# Substitutions in a minibinder against otoraplin

The starting design is a helical minibinder of 76 residues that lies against otoraplin from Osteoglossiformes, mainly along its first helix. All structures and outcomes here are computed, and none has been tested experimentally.

Target sequence: MSRTTRLSLLLLTLCSASSAPPVDKLADAKLCADKECAYTISVARANEDFAAPDCRFINLKKGQMIYIYSKLLPKEGAGVFWSGSVYSDRYVDQMGVIGYFPRNLVTEIHVYNEDPIKVATTDVDFYCI

Starting binder: QSEQLLVQLYVDANFIKDEKERQKMLEFYKQAPREGENADEFAEIFIEKIENDEDLRKYADRFKTAFERWKKLISQ

Folding the sequences together gives this model.
């Protein structure tokens, strides 16, 4: 068994381990309509499909309405993510599930809260079942 | 306009951690009309049912707040 084979096994193990690790925070702060981020800031429409890479994120379909609940304040060099819940009368199981998506994939239709407040993130913001 | 209320109600139900309580809440919700013109009456009847339920009354204030915010949105 060569050292090259051992390195390949280590890489496979690392890939497997990454499927269930505790997630790092996407940001240290977010903008919300309220301290609990329980109410919508705005409504947007998805410009294109998005497939959630893990349970922190939600799927989007082009043309779908999504109600925005928080806007992460990205660290320098990080991607910009918002969180929200989709409206879907066809897929009712998706309604009420809050998850992240790239901000550049949506266009805001209407802003309900013009002066959102800054809220610190916690580990709970980035865990999912 | 009723779409925002519907999404908010589903969001609020998903904050309920107890599975039995969540399912009981969703059962009340499934039987309500979703017509936009009846949403105001539905919200009031729904909140009264929650307030009168021993297991669910602790969630009533959150749902009242969601309803009041929705009323603001539709009235401009």

On binder helix 1, E3, Q4 and V7 rest against the target's strand tyrosines Y67 and Y87. Binder Q8 hydrogen-bonds to target Y69 and the A38 backbone, and binder N14 to the target's G96 backbone. Binder L6, Y10 and V11 cover the target loop spanning V92 to I98. From helix 4, binder R69 and L73 reach target Y39 and Y112, respectively.

## V7F

After V7F, the binder likely binds far more loosely than the starting design. Binder V7 sits against target Y67 and Y87, and with phenylalanine there the complex cannot be modelled reliably. The ring is probably too large for the space beside the two tyrosines.

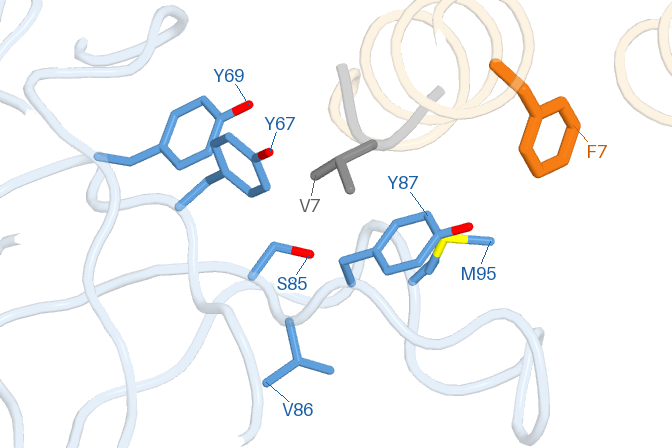
V7F overlaid on the earlier pose, with the old side chain gray, the new one orange and target residues, including Y67 and Y87, blue. Each close-up shows one of several predicted models, with close polar atoms joined by dashes; a bond that most other predictions lack is treated as absent in the text.

## Q8I+V11K

In the Q8I+V11K variant, the predicted interaction is greatly weakened, and no dependable binding position emerges. Isoleucine cannot make the hydrogen bonds of binder Q8, while lysine brings a charge to where V11 meets target Y69, G96 and I98. Either could be responsible.

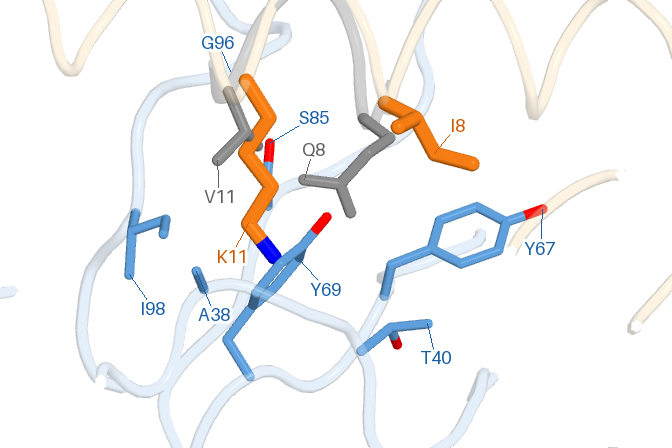
Q8I+V11K overlaid on the earlier pose, near target A38, Y69, G96 and I98.

## V11I+R69Y

I'd call V11I+R69Y a predicted loser against the starting design. Isoleucine adds a carbon beside target Y69 and I98, and tyrosine replaces the arginine lying against target Y39. The binder's placement becomes uncertain, so crowding at position 11 is only one possible cause.

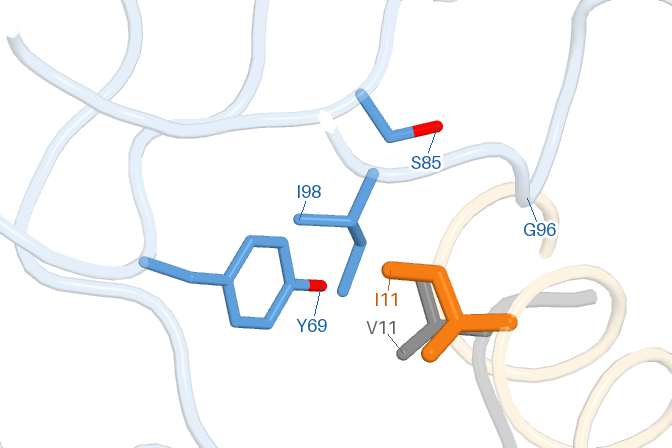
V11I beside target Y69, S85, G96 and I98.

## T65E

After T65E, the binder likely binds as before. On helix 4, threonine only grazes target Y39, whereas the longer glutamate lies against it. The added contact brings no evident gain, and the starting design stays.

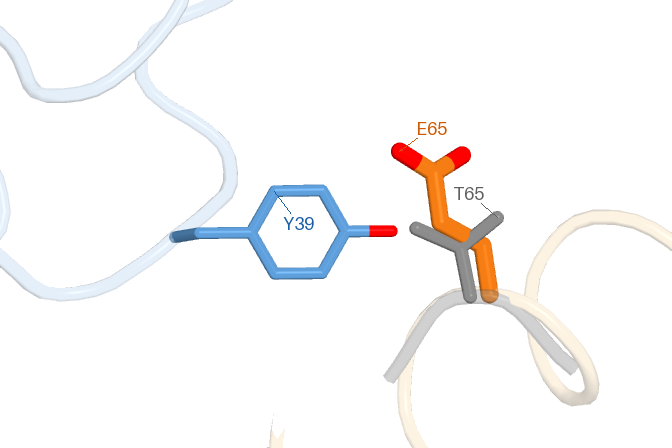
T65E beside target Y39.

## E3Y+V11Q

In the E3Y+V11Q variant, modelled binding is much weaker, with no trustworthy arrangement of the complex. Tyrosine adds bulk where binder E3 meets target Y87, and glutamine puts a longer, polar group in valine's largely nonpolar site. Their effects cannot be separated.

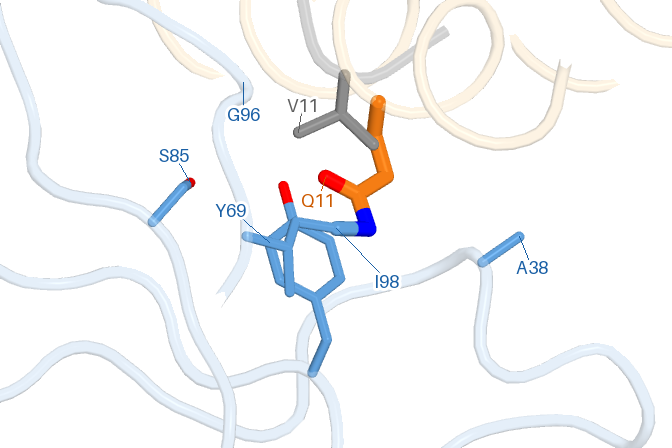
V11Q among target A38, Y69, G96 and I98.

## E3D+V11E

I'd expect E3D+V11E to be a heavy loser for binding. The binder has no reliable placement. Aspartate keeps the charge beside target Y87, while glutamate introduces one against target Y69 and I98. Burying a charge is costly, which makes V11E the likelier cause.

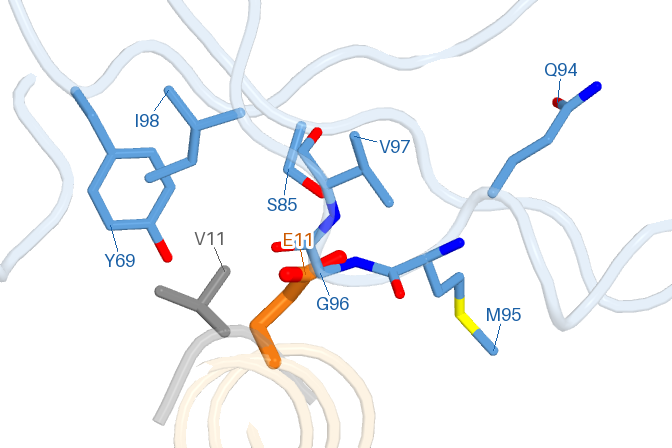
V11E overlaid on the earlier pose, near target Y69, G96 and I98.

## Q4L+Y10G

After Q4L+Y10G, the binder is predicted to bind far more loosely, and the starting design remains the best design so far. Leucine replaces the glutamine on target Y67, and glycine removes the ring covering target V92 and M95. No convincing complex results, perhaps because nothing else in this variant replaces that cover.

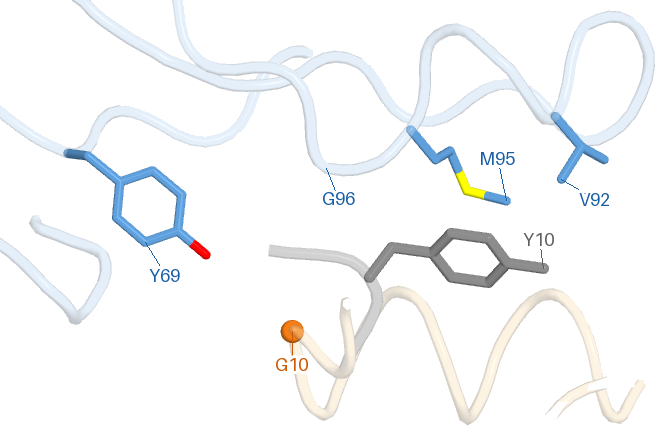
Y10G overlaid on the earlier pose, near target V92, M95 and G96.

## Q4L+P33F

In the Q4L+P33F variant, the predicted interaction is greatly strengthened. Where glutamine meets only target Y67, binder L4 also reaches target T40 and Y112, and its backbone hydrogen-bonds to Y67. On helix 2, F33 touches target Y91, whereas proline has no steady contact.

Elsewhere, binder E3 gains target Y67, binder Y10 gains target G96 and a hydrogen bond to the V92 backbone, and binder L6 loses target M95. Burying more nonpolar surface plausibly explains the gain, though neither substitution can be credited alone. Both are carried forward.

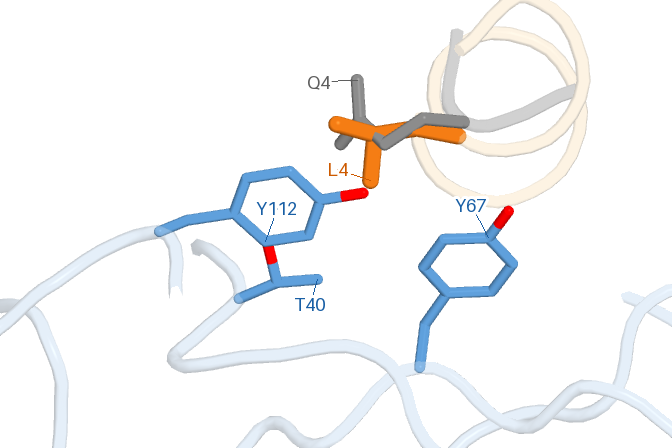
Q4L among target T40, Y67 and Y112.

## R69H

I'd call R69H a predicted winner over the best design so far, and it is kept. Both arginine and histidine lie against target Y39, so the contacts do not explain the gain. A compact ring may settle against the tyrosine more readily than a long, flexible chain.

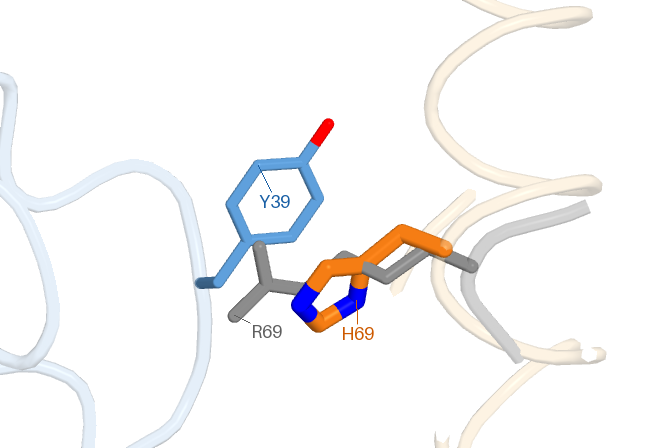
R69H beside target Y39.

## V7P+H69K

After V7P+H69K, the binder likely binds much more loosely, and its position is unresolved. Proline lacks a backbone amide hydrogen and may distort helix 1 where V7 meets target Y67, Y87 and M95. Lysine also removes the histidine ring from target Y39.

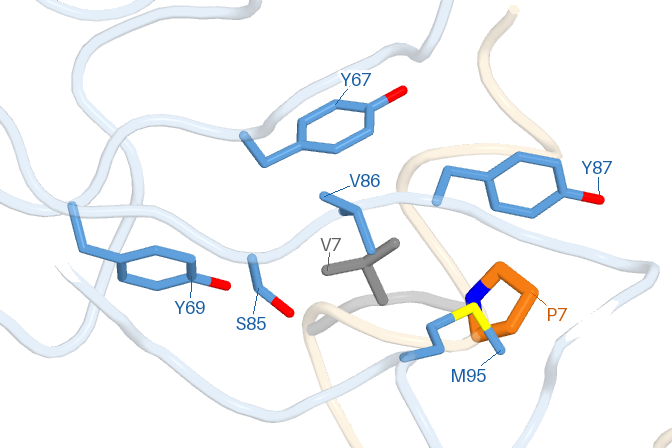
V7P overlaid on the earlier pose, near target Y67, Y87 and M95.

## L4R+N14D

In the L4R+N14D variant, computed binding is sharply weakened, leaving no credible model of the interface. Arginine brings a charge to leucine's site among target T40, Y67 and Y112. Aspartate lacks the amide that binder N14 presumably uses to bond to the target's G96 backbone. Both may contribute.

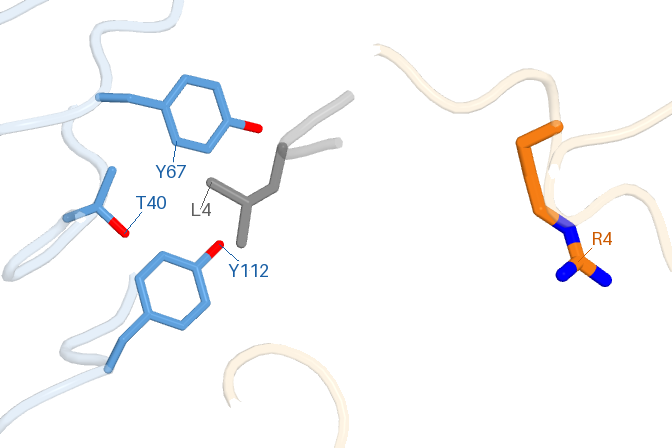
L4R overlaid on the earlier pose, near target T40, Y67 and Y112.

## N14R+F63I

I'd call N14R+F63I a predicted loser by a wide margin. The new contacts cannot be established, but arginine may be too long to keep asparagine's bond to target G96. Binder F63, on helix 4, has no consistent target contact, so any effect there may act through the binder's fold.

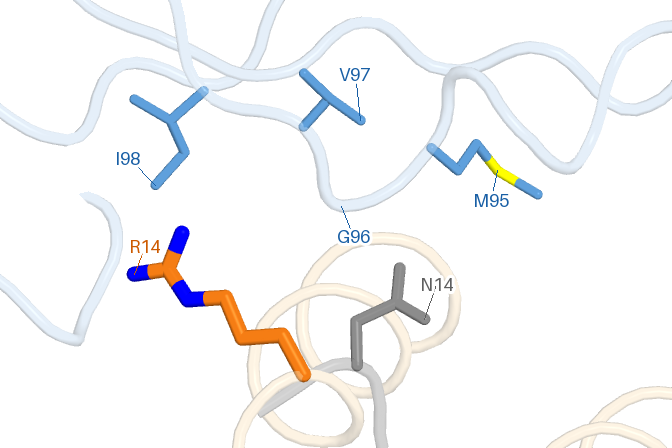
N14R beside target M95, G96, V97 and I98.

## L4S

After L4S, the binder is expected to bind far more weakly, and it no longer docks convincingly. This single substitution isolates position 4. Small, polar serine probably cannot fill the space that leucine occupies between target T40, Y67 and Y112.

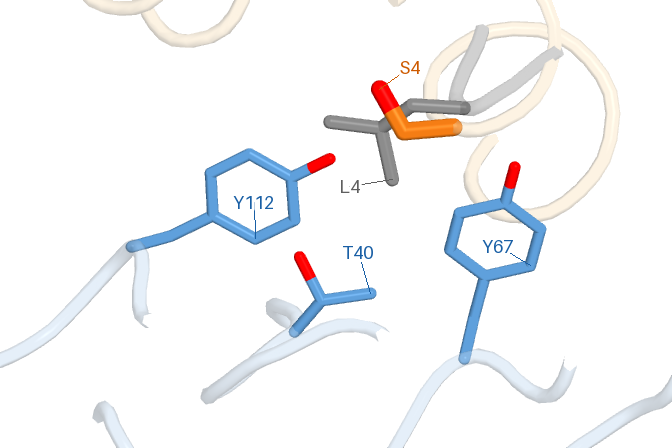
L4S among target T40, Y67 and Y112.

## V11K+A66L

In the V11K+A66L variant, the modelled interaction is greatly weakened. Binder K11 keeps valine's neighbours and adds target A38, with a hydrogen bond to its backbone. On helix 4, L66 rests on target Y39, which alanine only brushes. Binder L6 regains target M95, but binder Y10 loses target V92 and G96. The new contacts apparently cannot repay those losses and the cost of partly burying a charge.

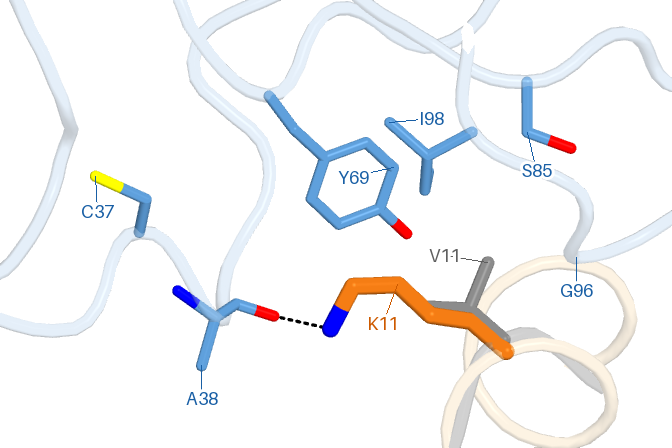
V11K among target A38, Y69, G96 and I98.

## Y10G+T65E

I'd call Y10G+T65E a winner for predicted binding, and both substitutions are carried forward. Glycine gives up tyrosine's hydrogen bond to target V92 and only skims M95 and G96. Meanwhile binder L6, N14 and F15 gain packing against target M95, G96 and A38, respectively. Binder E65, like threonine, hardly reaches target Y39.

Removing the ring may let helix 1 settle closer, although the pair does not isolate that effect. Y10G fares badly in the earlier Q4L+Y10G variant, so context seems to matter. One difference is that binder F33 is now available to cover the same target loop.

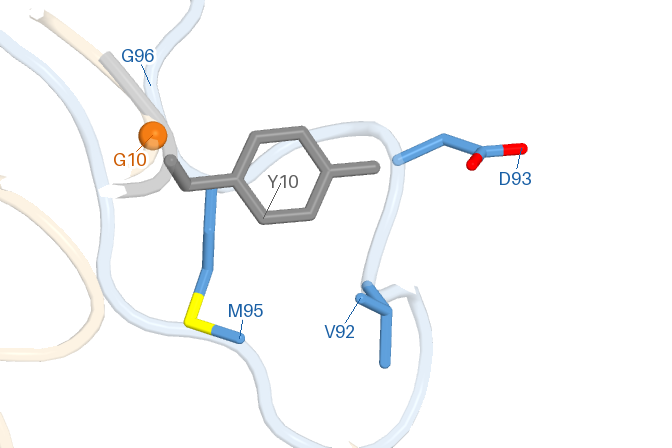
Y10G beside target V92, D93, M95 and G96.

## K30R+F33T

After K30R+F33T, the binder likely binds about as well as the best design so far, and the pair is not kept. On helix 2, arginine preserves lysine's salt bridge to target D93. Binder F33 by now lies against target D89, V92 and M95, while threonine only grazes V92. The contacts do not explain why this loss is tolerated, and it argues against F33 alone accounting for the tolerance of G10.

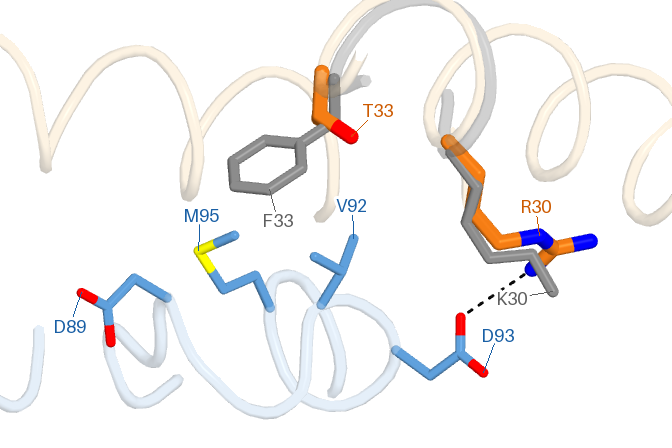
K30R+F33T beside target D89, V92, D93 and M95.

## E3D

In the E3D variant, the predicted interaction is preserved, and E3 stays. Aspartate retains both the charge and the contacts with target Y67 and Y87. This tolerance supports V11E as the main problem in E3D+V11E, although the backgrounds differ.

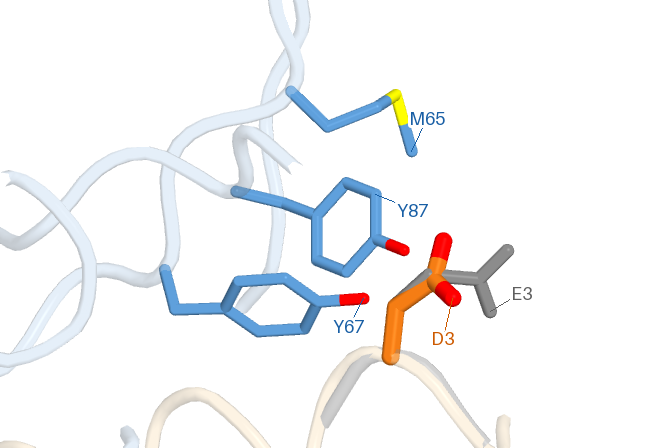
E3D beside target M65, Y67 and Y87.

## The best design overall

The best design carries Q4L+Y10G+P33F+T65E+R69H. Its interface is modelled with confidence, and it is predicted to bind far better than the start.

Final binder: QSELLLVQLGVDANFIKDEKERQKMLEFYKQAFREGENADEFAEIFIEKIENDEDLRKYADRFKEAFEHWKKLISQ

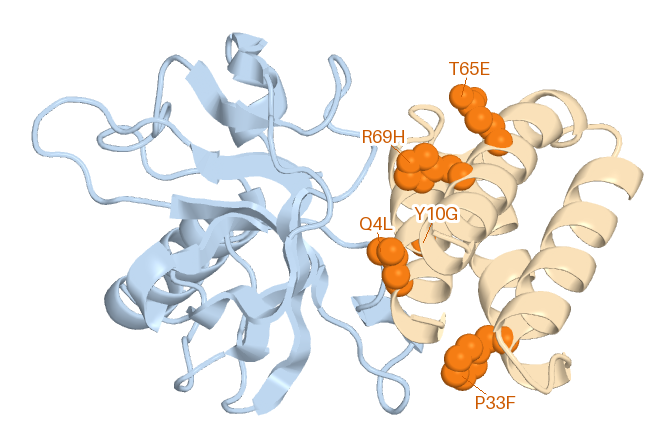
The final complex, with the target pale blue, the binder pale orange and side chains that differ from the start as orange spheres.

## What this target wants from a binder

The predictions favor an interface carried by binder helix 1: leucine at 4 against target T40, Y67 and Y112, and compact valines at 7 and 11 against the strand tyrosines and the neighbouring loop. They also favor keeping the amides of binder Q8 and N14, which bond to the target backbone, though both are only ever replaced alongside another substitution.

Around this core, the preferred design has binder H69 on target Y39, binder L73 on target Y112 and a positive charge at binder 30 facing target D93. Binder position 3 accepts either acidic residue, 65 accepts threonine or glutamate, and the need for a ring at 10 or 33 appears to depend on the surrounding sequence.

The predictions disfavor serine at binder position 4 and phenylalanine at 7. On the less direct evidence of paired substitutions, they also disfavor arginine at 4, proline at 7, and larger, polar or charged replacements for valine at 11.